Side-chain changes in a nanobody designed against a LuxR-family regulator

The target was a LuxR-family transcriptional regulator from Olsenella, possibly a single domain of it.

Target sequence: MAGQSVLEGEVLERATTLGGSVVTGDESALAPLSQREREVVRLVSEGLDNSQIAARLFLSEGTVRNHISAILAKLALRNRTQIAVFYYKRCQ

Starting nanobody, numbered sequentially along the chain: EVQLVESGGGQVETGGSLRLSCQASGSISSLEQVAWFRQRPGKEREFVATIRISSGSTTYGSSVKGRFTISRDNAKSTVYLQMNSLKPEDTAVYYCYADSEDENSWGQGTQVTVSS

Here is the predicted structure of the unmutated complex.
Amino acid sequence: MAGQSVLEGEVLERATTLGGSVVTGDESALAPLSQREREVVRLVSEGLDNSQIAARLFLSEGTVRNHISAILAKLALRNRTQIAVFYYKRCQ
Amino acid sequence: EVQLVESGGGQVETGGSLRLSCQASGSISSLEQVAWFRQRPGKEREFVATIRISSGSTTYGSSVKGRFTISRDNAKSTVYLQMNSLKPEDTAVYYCYADSEDENSWGQGTQVTVSS
């Protein structure tokens, strides 16, 4: 009689830490990133340059560079290529 | 574009404490998150802490977890970094950073020096 919610499964998935038993690998590695930073990570991983990302997100290139700088520091990565590698190894 | 002004830096002995402030132009309730970063001499800028403004949820860099606390005061449009148990390796320029859907900004930085 007790209804089981599909939302409990999805919440559990999102609550897992890296290496947890329910880890899908998609969003937990990006926990320190803002929503915009996550969008930038995805577009960097698709191979877009800063001009293309700025156009896609309706941002200035300066804003995109600031996001990338914050992303690199938050994820302890040294360059743009490592963002893409991180994304595919940890979030795919 | 949001303007950020850091304050509270200075010199302190090992084991001491400091509190940094980051005051934003306008209300911080419109921001998604505010964060602290630092740049140690000769090193790349590194993540210290972030707080999501809507939820108050916090995340810390591993080198400061348990010693530093980020908090916010929406009424004062200010985010704080309480730094306890300071070590010489905490010596750095500390930068405030904020973003929202449409814009982001870095502060000018404030120097923290931890003497042995």

Every structure and binding outcome described here was computed, not measured.

The first variant, Gln33Asp/Glu101Asp, was predicted to bind far more weakly than the starting nanobody, which remained the baseline. In CDR1, Gln33 had rested against target Ser34 and hydrogen-bonded to target Lys74, while in CDR3 the backbone of Glu101 had bonded to target Arg36. The variant had no reliable pose. Aspartate may be too short to reach the lysine, despite its complementary charge.

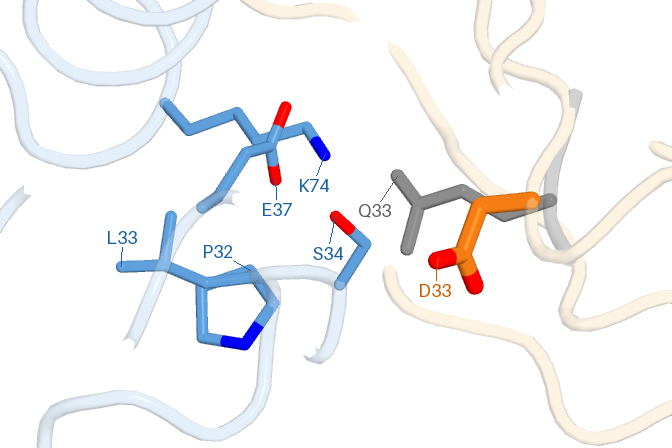
Gln33Asp on the baseline pose, with the old side chain gray, the new one orange and target residues, including Ser34 and Lys74, blue. Here and below, any dashes link polar atoms that lie close in one sampled model; some don't hold up in repeat predictions, and the text doesn't count them.

Glu32Asp/Ser54Arg was expected to reduce affinity sharply. Binder Glu32 had lain against target Ser34 and Gln35, hydrogen-bonding to the latter's backbone, whereas Ser54 in CDR2 had no consistent partner. No dependable complex emerged. Shortening the acid could have broken that bond, although the bulky arginine could also have interfered.

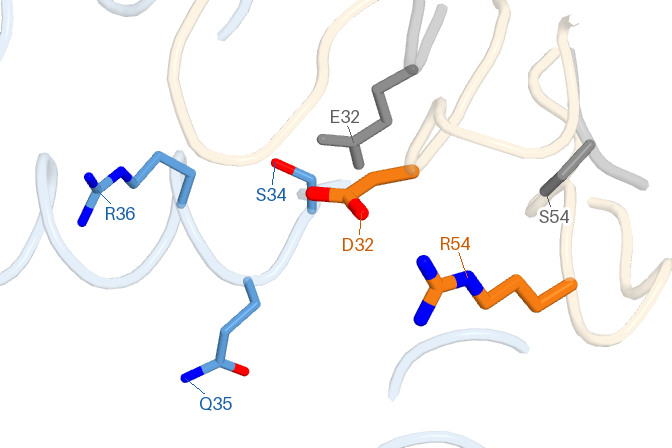
Glu32Asp/Ser54Arg with target Ser34, Gln35 and Arg36.

With Gln33Glu/Glu101Asp, predicted binding was greatly reduced, and the nanobody's placement became uncertain. Glutamate kept glutamine's reach toward target Lys74 but replaced a hydrogen-bond donor with a negative charge, perhaps unwelcome near target Glu37. Because Glu101Asp was present again, it could equally explain both results.

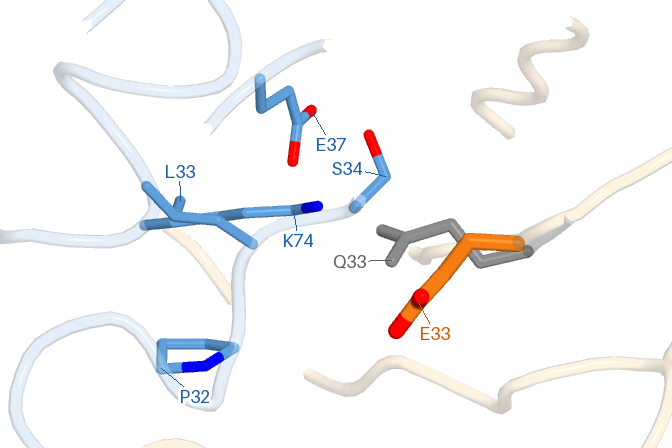
Gln33Glu on the baseline pose, with target Ser34, Glu37 and Lys74.

Glu32Ile/Asp102Ile was predicted to impair binding severely, leaving no clear docking arrangement. Isoleucine's side chain could not reproduce the hydrogen bond from binder Glu32 to the backbone of target Gln35. Asp102 in CDR3 had only grazed target Leu59 and Thr63, so the old contacts pointed more toward position 32.

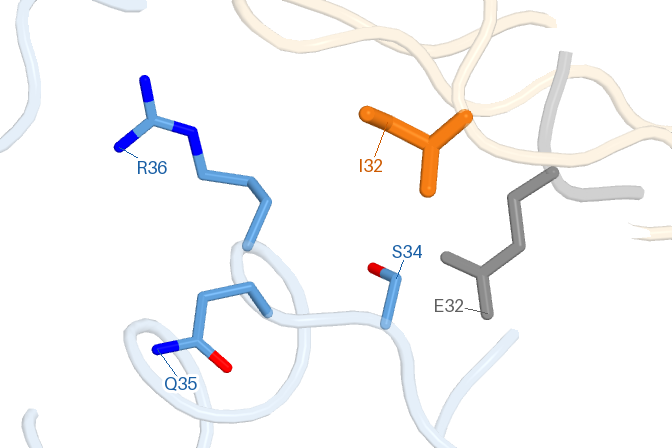
Glu32Ile with target Ser34, Gln35 and Arg36.

Glu32Leu/Thr59Lys was predicted to weaken binding greatly. Leucine removed the polar group that had engaged target Gln35, and a long, charged lysine replaced the compact CDR2 threonine that had sat against target Pro32. Either change might have disturbed the fit to this loop, but the new contacts could not be established.

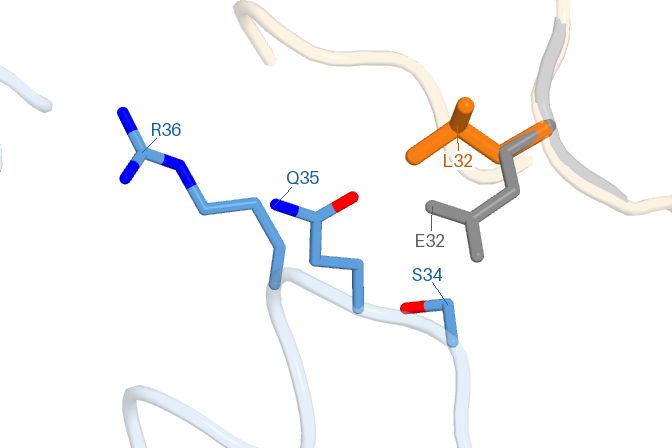
Glu32Leu on the baseline pose, with target Ser34 and Gln35.

For Glu32Leu/Arg52Tyr, expected affinity fell steeply, and no trustworthy pose remained. Arg52 in CDR2 had hydrogen-bonded to the backbone of target Ala31 and Leu33, while lying near the similarly charged target Arg38. Tyrosine removed that possible repulsion, but the pair of changes gave up two side chains that had held the target's backbone.

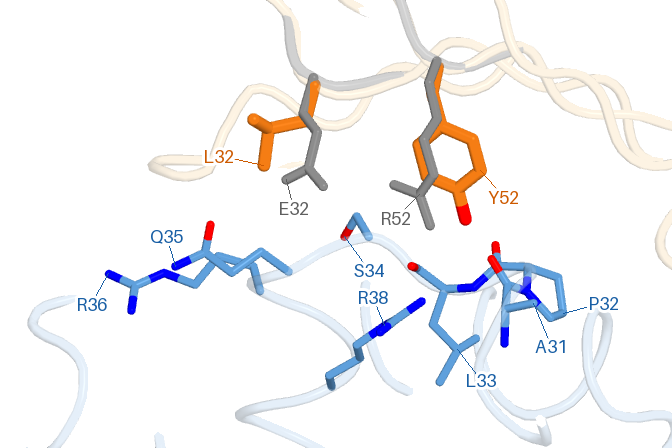
Glu32Leu/Arg52Tyr on the baseline pose, with target Ala31, Leu33, Gln35 and Arg38.

Gln33Thr/Asn104Tyr was predicted to impair binding heavily. Asn104 in CDR3 had nestled against target Thr63, Asn66 and His67, hydrogen-bonding to each, in the threonine's case through its backbone. The variant could not be placed reliably. Tyrosine was plausibly too large for this polar site, and threonine may have fallen short of target Lys74.

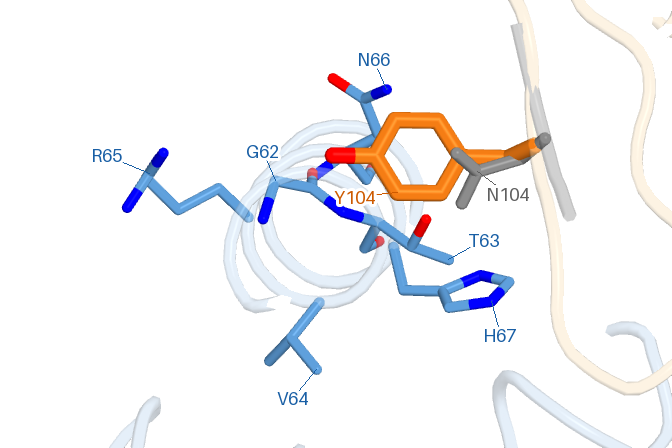
Asn104Tyr on the baseline pose, with target Thr63, Asn66 and His67.

Predicted binding was much reduced for Arg52Met/Ser100Tyr, whose interface was left undefined. Flexible methionine could not supply arginine's hydrogen bonds to the target loop. Ser100 in CDR3 had only brushed target Arg36, and a large ring there may have crowded the interface or reshaped CDR3.

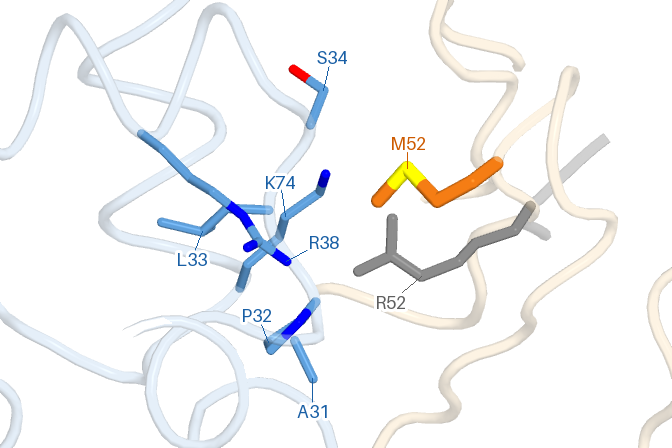
Arg52Met with target Ala31, Pro32, Leu33 and Arg38.

Gln33Tyr/Asp99Gln was expected to reduce affinity by a wide margin. Asp99 in CDR3 had hydrogen-bonded to target Ser34 and leaned on target His67, close to the like charge of target Glu37. No convincing pose was found. Any benefit from neutralizing the aspartate was perhaps outweighed by placing two larger side chains beside the same serine.

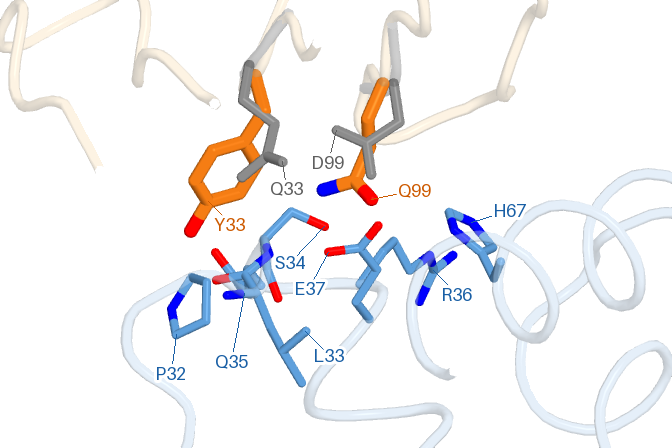
Gln33Tyr/Asp99Gln on the baseline pose, with target Ser34, Glu37 and His67.

Tyr97His/Glu101His was predicted to weaken binding drastically and gave no settled complex. Tyr97 in CDR3 had hydrogen-bonded to target His67 and covered target Ala70, a double role that the shorter histidine might not fill. Binder Glu101 had bonded through its backbone, so that contact said little about the effect of replacing its side chain.

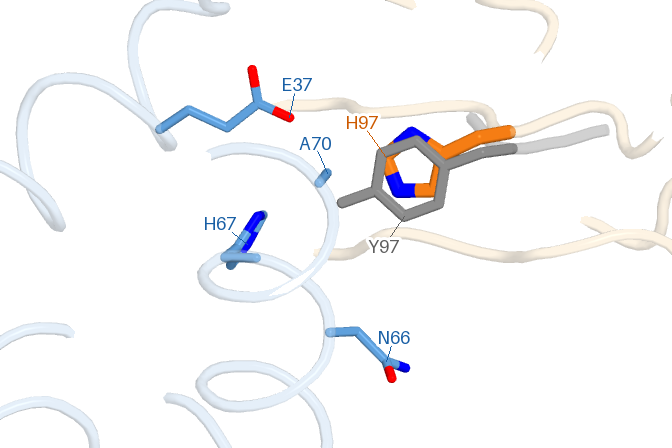
Tyr97His with target His67 and Ala70.

With Arg52Ser/Asn104Ser, predicted binding was far poorer and the pose unresolved. Serine can form hydrogen bonds, but it probably lacked the reach to join binder position 52 to target Ala31 and Leu33, or position 104 to target Thr63, Asn66 and His67.

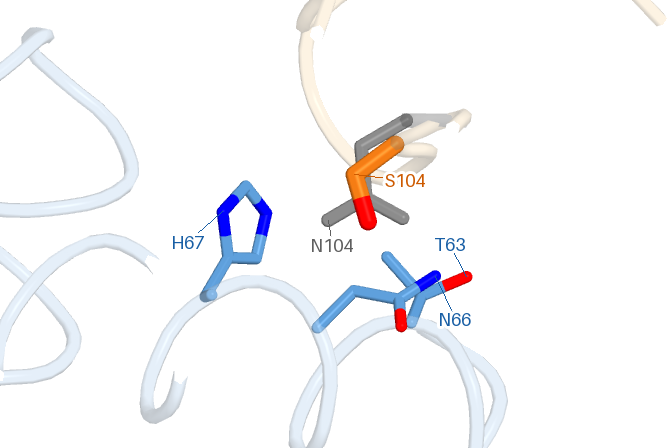
Asn104Ser on the baseline pose, with target Thr63, Asn66 and His67.

Glu32Ser/Arg52Asp was predicted to impair binding profoundly, with no credible placement on the target. Aspartate might have attracted target Arg38, but it could not donate hydrogen bonds to backbone carbonyls as arginine can. Serine, meanwhile, may have been too short to engage target Gln35.

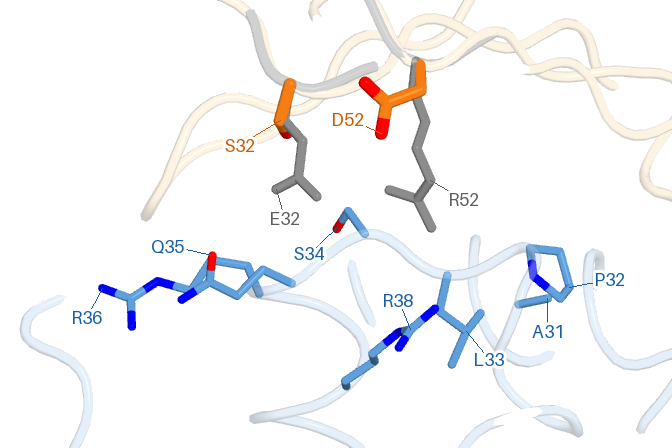
Glu32Ser/Arg52Asp on the baseline pose, with target Ala31, Leu33, Gln35 and Arg38.

Arg52Phe/Glu103Tyr was predicted to strengthen binding, and it became the baseline. Binder Phe52 exchanged arginine's backbone hydrogen bonds for packing against target Pro32, Leu33 and Ser34. In CDR3, Tyr103 only skimmed target Thr63, as the glutamate had. Elsewhere, binder Gln33 gained a hydrogen bond to target Glu37, and framework Trp106 lost its contact with target Ala70.

Aromatic rings often sit well against proline, and removing a positive charge near target Arg38 may also have helped. The similar tyrosine had fared badly at position 52, possibly because of its hydroxyl or the accompanying Glu32Leu. Phenylalanine was not tested alone, so a contribution from Glu103Tyr remained possible.

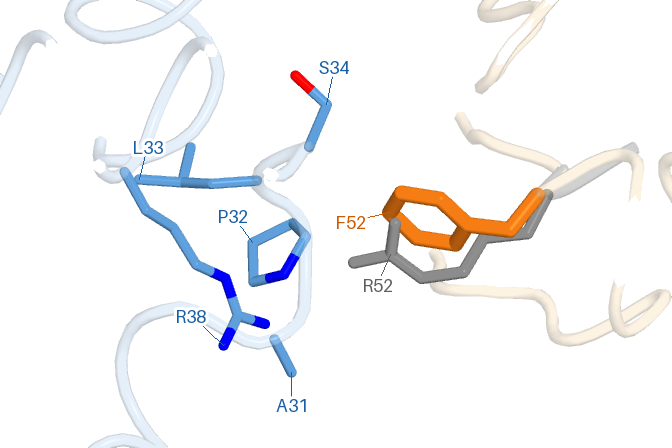
Arg52Phe with target Pro32, Leu33, Ser34 and Arg38.

Ser100Asp/Glu101Gln was expected to enhance affinity over this new baseline, and both changes were carried forward. Binder position 100 still made only glancing contact with target Arg36, and Gln101 kept the backbone hydrogen bond to it. In the framework, Trp106 regained target Ala70, while Phe47 lost a contact with target Pro32. Moving the negative charge one residue along may have suited the arginine, but the contacts did not clearly explain the gain.

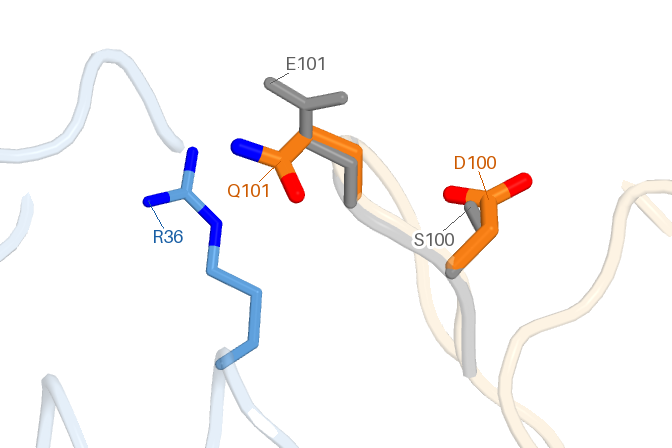
Ser100Asp/Glu101Gln with target Arg36.

Glu32His/Asp100Val was predicted to weaken binding greatly relative to the updated baseline, and the nanobody docked differently. Binder Glu32 had engaged target Ser34 and Gln35, but His32 lay against target Leu75 and Phe86 and bonded to the leucine's backbone. Binder position 100 now brushed target Arg90 instead of Arg36. Losing one or both acids may have destabilized the original arrangement.

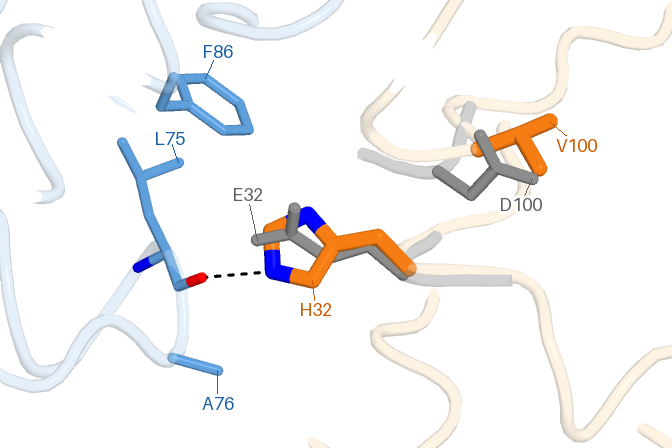
Glu32His/Asp100Val with target Leu75, Ala76 and Phe86, the baseline nanobody overlaid on the variant's pose.

For Asp99Thr/Gln101Trp, predicted binding was sharply reduced, and no firm pose emerged. Branched threonine may have fitted poorly where binder Asp99 had met target Ser34 and His67. Tryptophan kept the backbone atoms that had bonded to target Arg36, but its bulk could have displaced them.

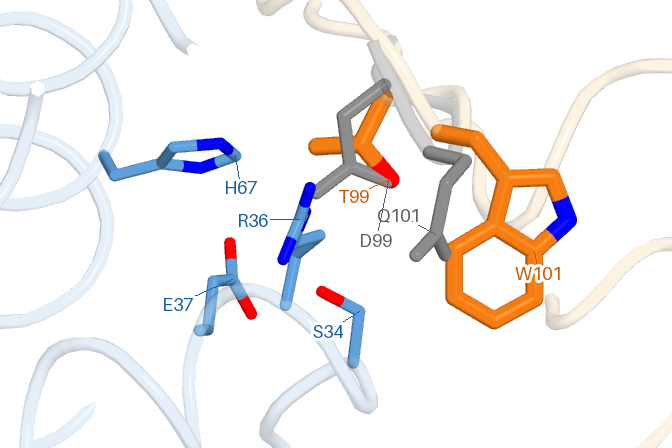
Asp99Thr/Gln101Trp on the baseline pose, with target Ser34, Arg36 and His67.

Thr59Ile/Asp99Thr was predicted to impair binding severely, leaving the new contacts uncertain. Isoleucine enlarged the side chain beside target Pro32 and removed its hydroxyl, while binder position 99 again lost the carboxylate near target Ser34. The recurrence of Asp99Thr made it a suspect, though it was never isolated.

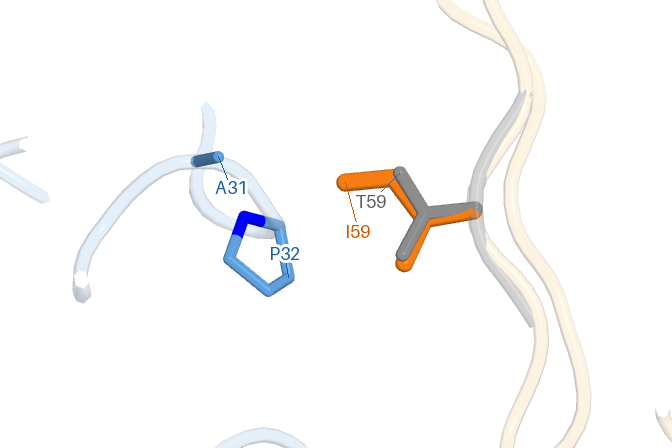
Thr59Ile on the baseline pose, with target Ala31 and Pro32.

The best design overall carried Arg52Phe/Ser100Asp/Glu101Gln/Glu103Tyr. It had a confidently modelled interface and was predicted to bind far better than the starting nanobody.

Final sequence: EVQLVESGGGQVETGGSLRLSCQASGSISSLEQVAWFRQRPGKEREFVATIFISSGSTTYGSSVKGRFTISRDNAKSTVYLQMNSLKPEDTAVYYCYADDQDYNSWGQGTQVTVSS

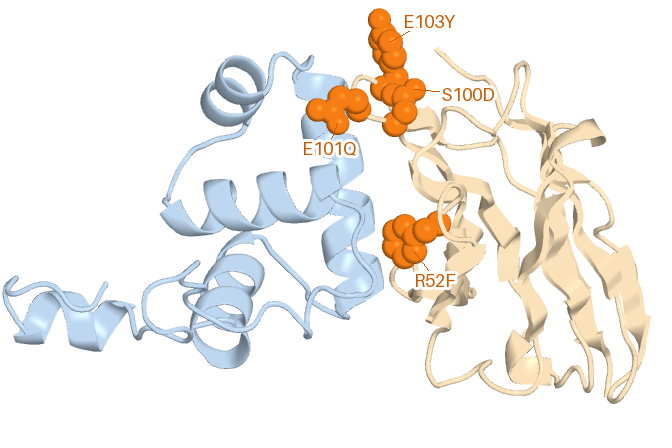
The whole final complex, with the target pale blue, the nanobody pale orange and side chains that differ from the start as orange spheres.

Along the target stretch from Pro32 to Glu37, the predictions favored aromatic packing surrounded by well-placed polar groups. Binder Phe52 and Thr59 covered the proline, Glu32 reached the backbone of target Gln35, and the neutral amide of Gln33 bridged target Glu37 and Lys74. A short acid at binder position 99 engaged target Ser34. Near target Arg36, the preferred binder pair was Asp100 with Gln101, whose backbone supplied the hydrogen bond.

Against the helical surface from target Thr63 to Lys74, the favored design kept the long, hydroxyl-bearing ring of Tyr97 and the compact amide of Asn104, both bonded to target His67, with Tyr103 at the margin. The framework aromatics Phe37, Phe47 and Trp106 provided further packing but were never varied.

The predictions argued against replacing binder Glu32, Gln33, Asp99 or Asn104, even with close relatives where those were tried, and, on less evidence, against altering Thr59 or Tyr97 or putting large rings at positions 100 and 101. Because every variant combined two changes, these preferences at single positions remained inferences.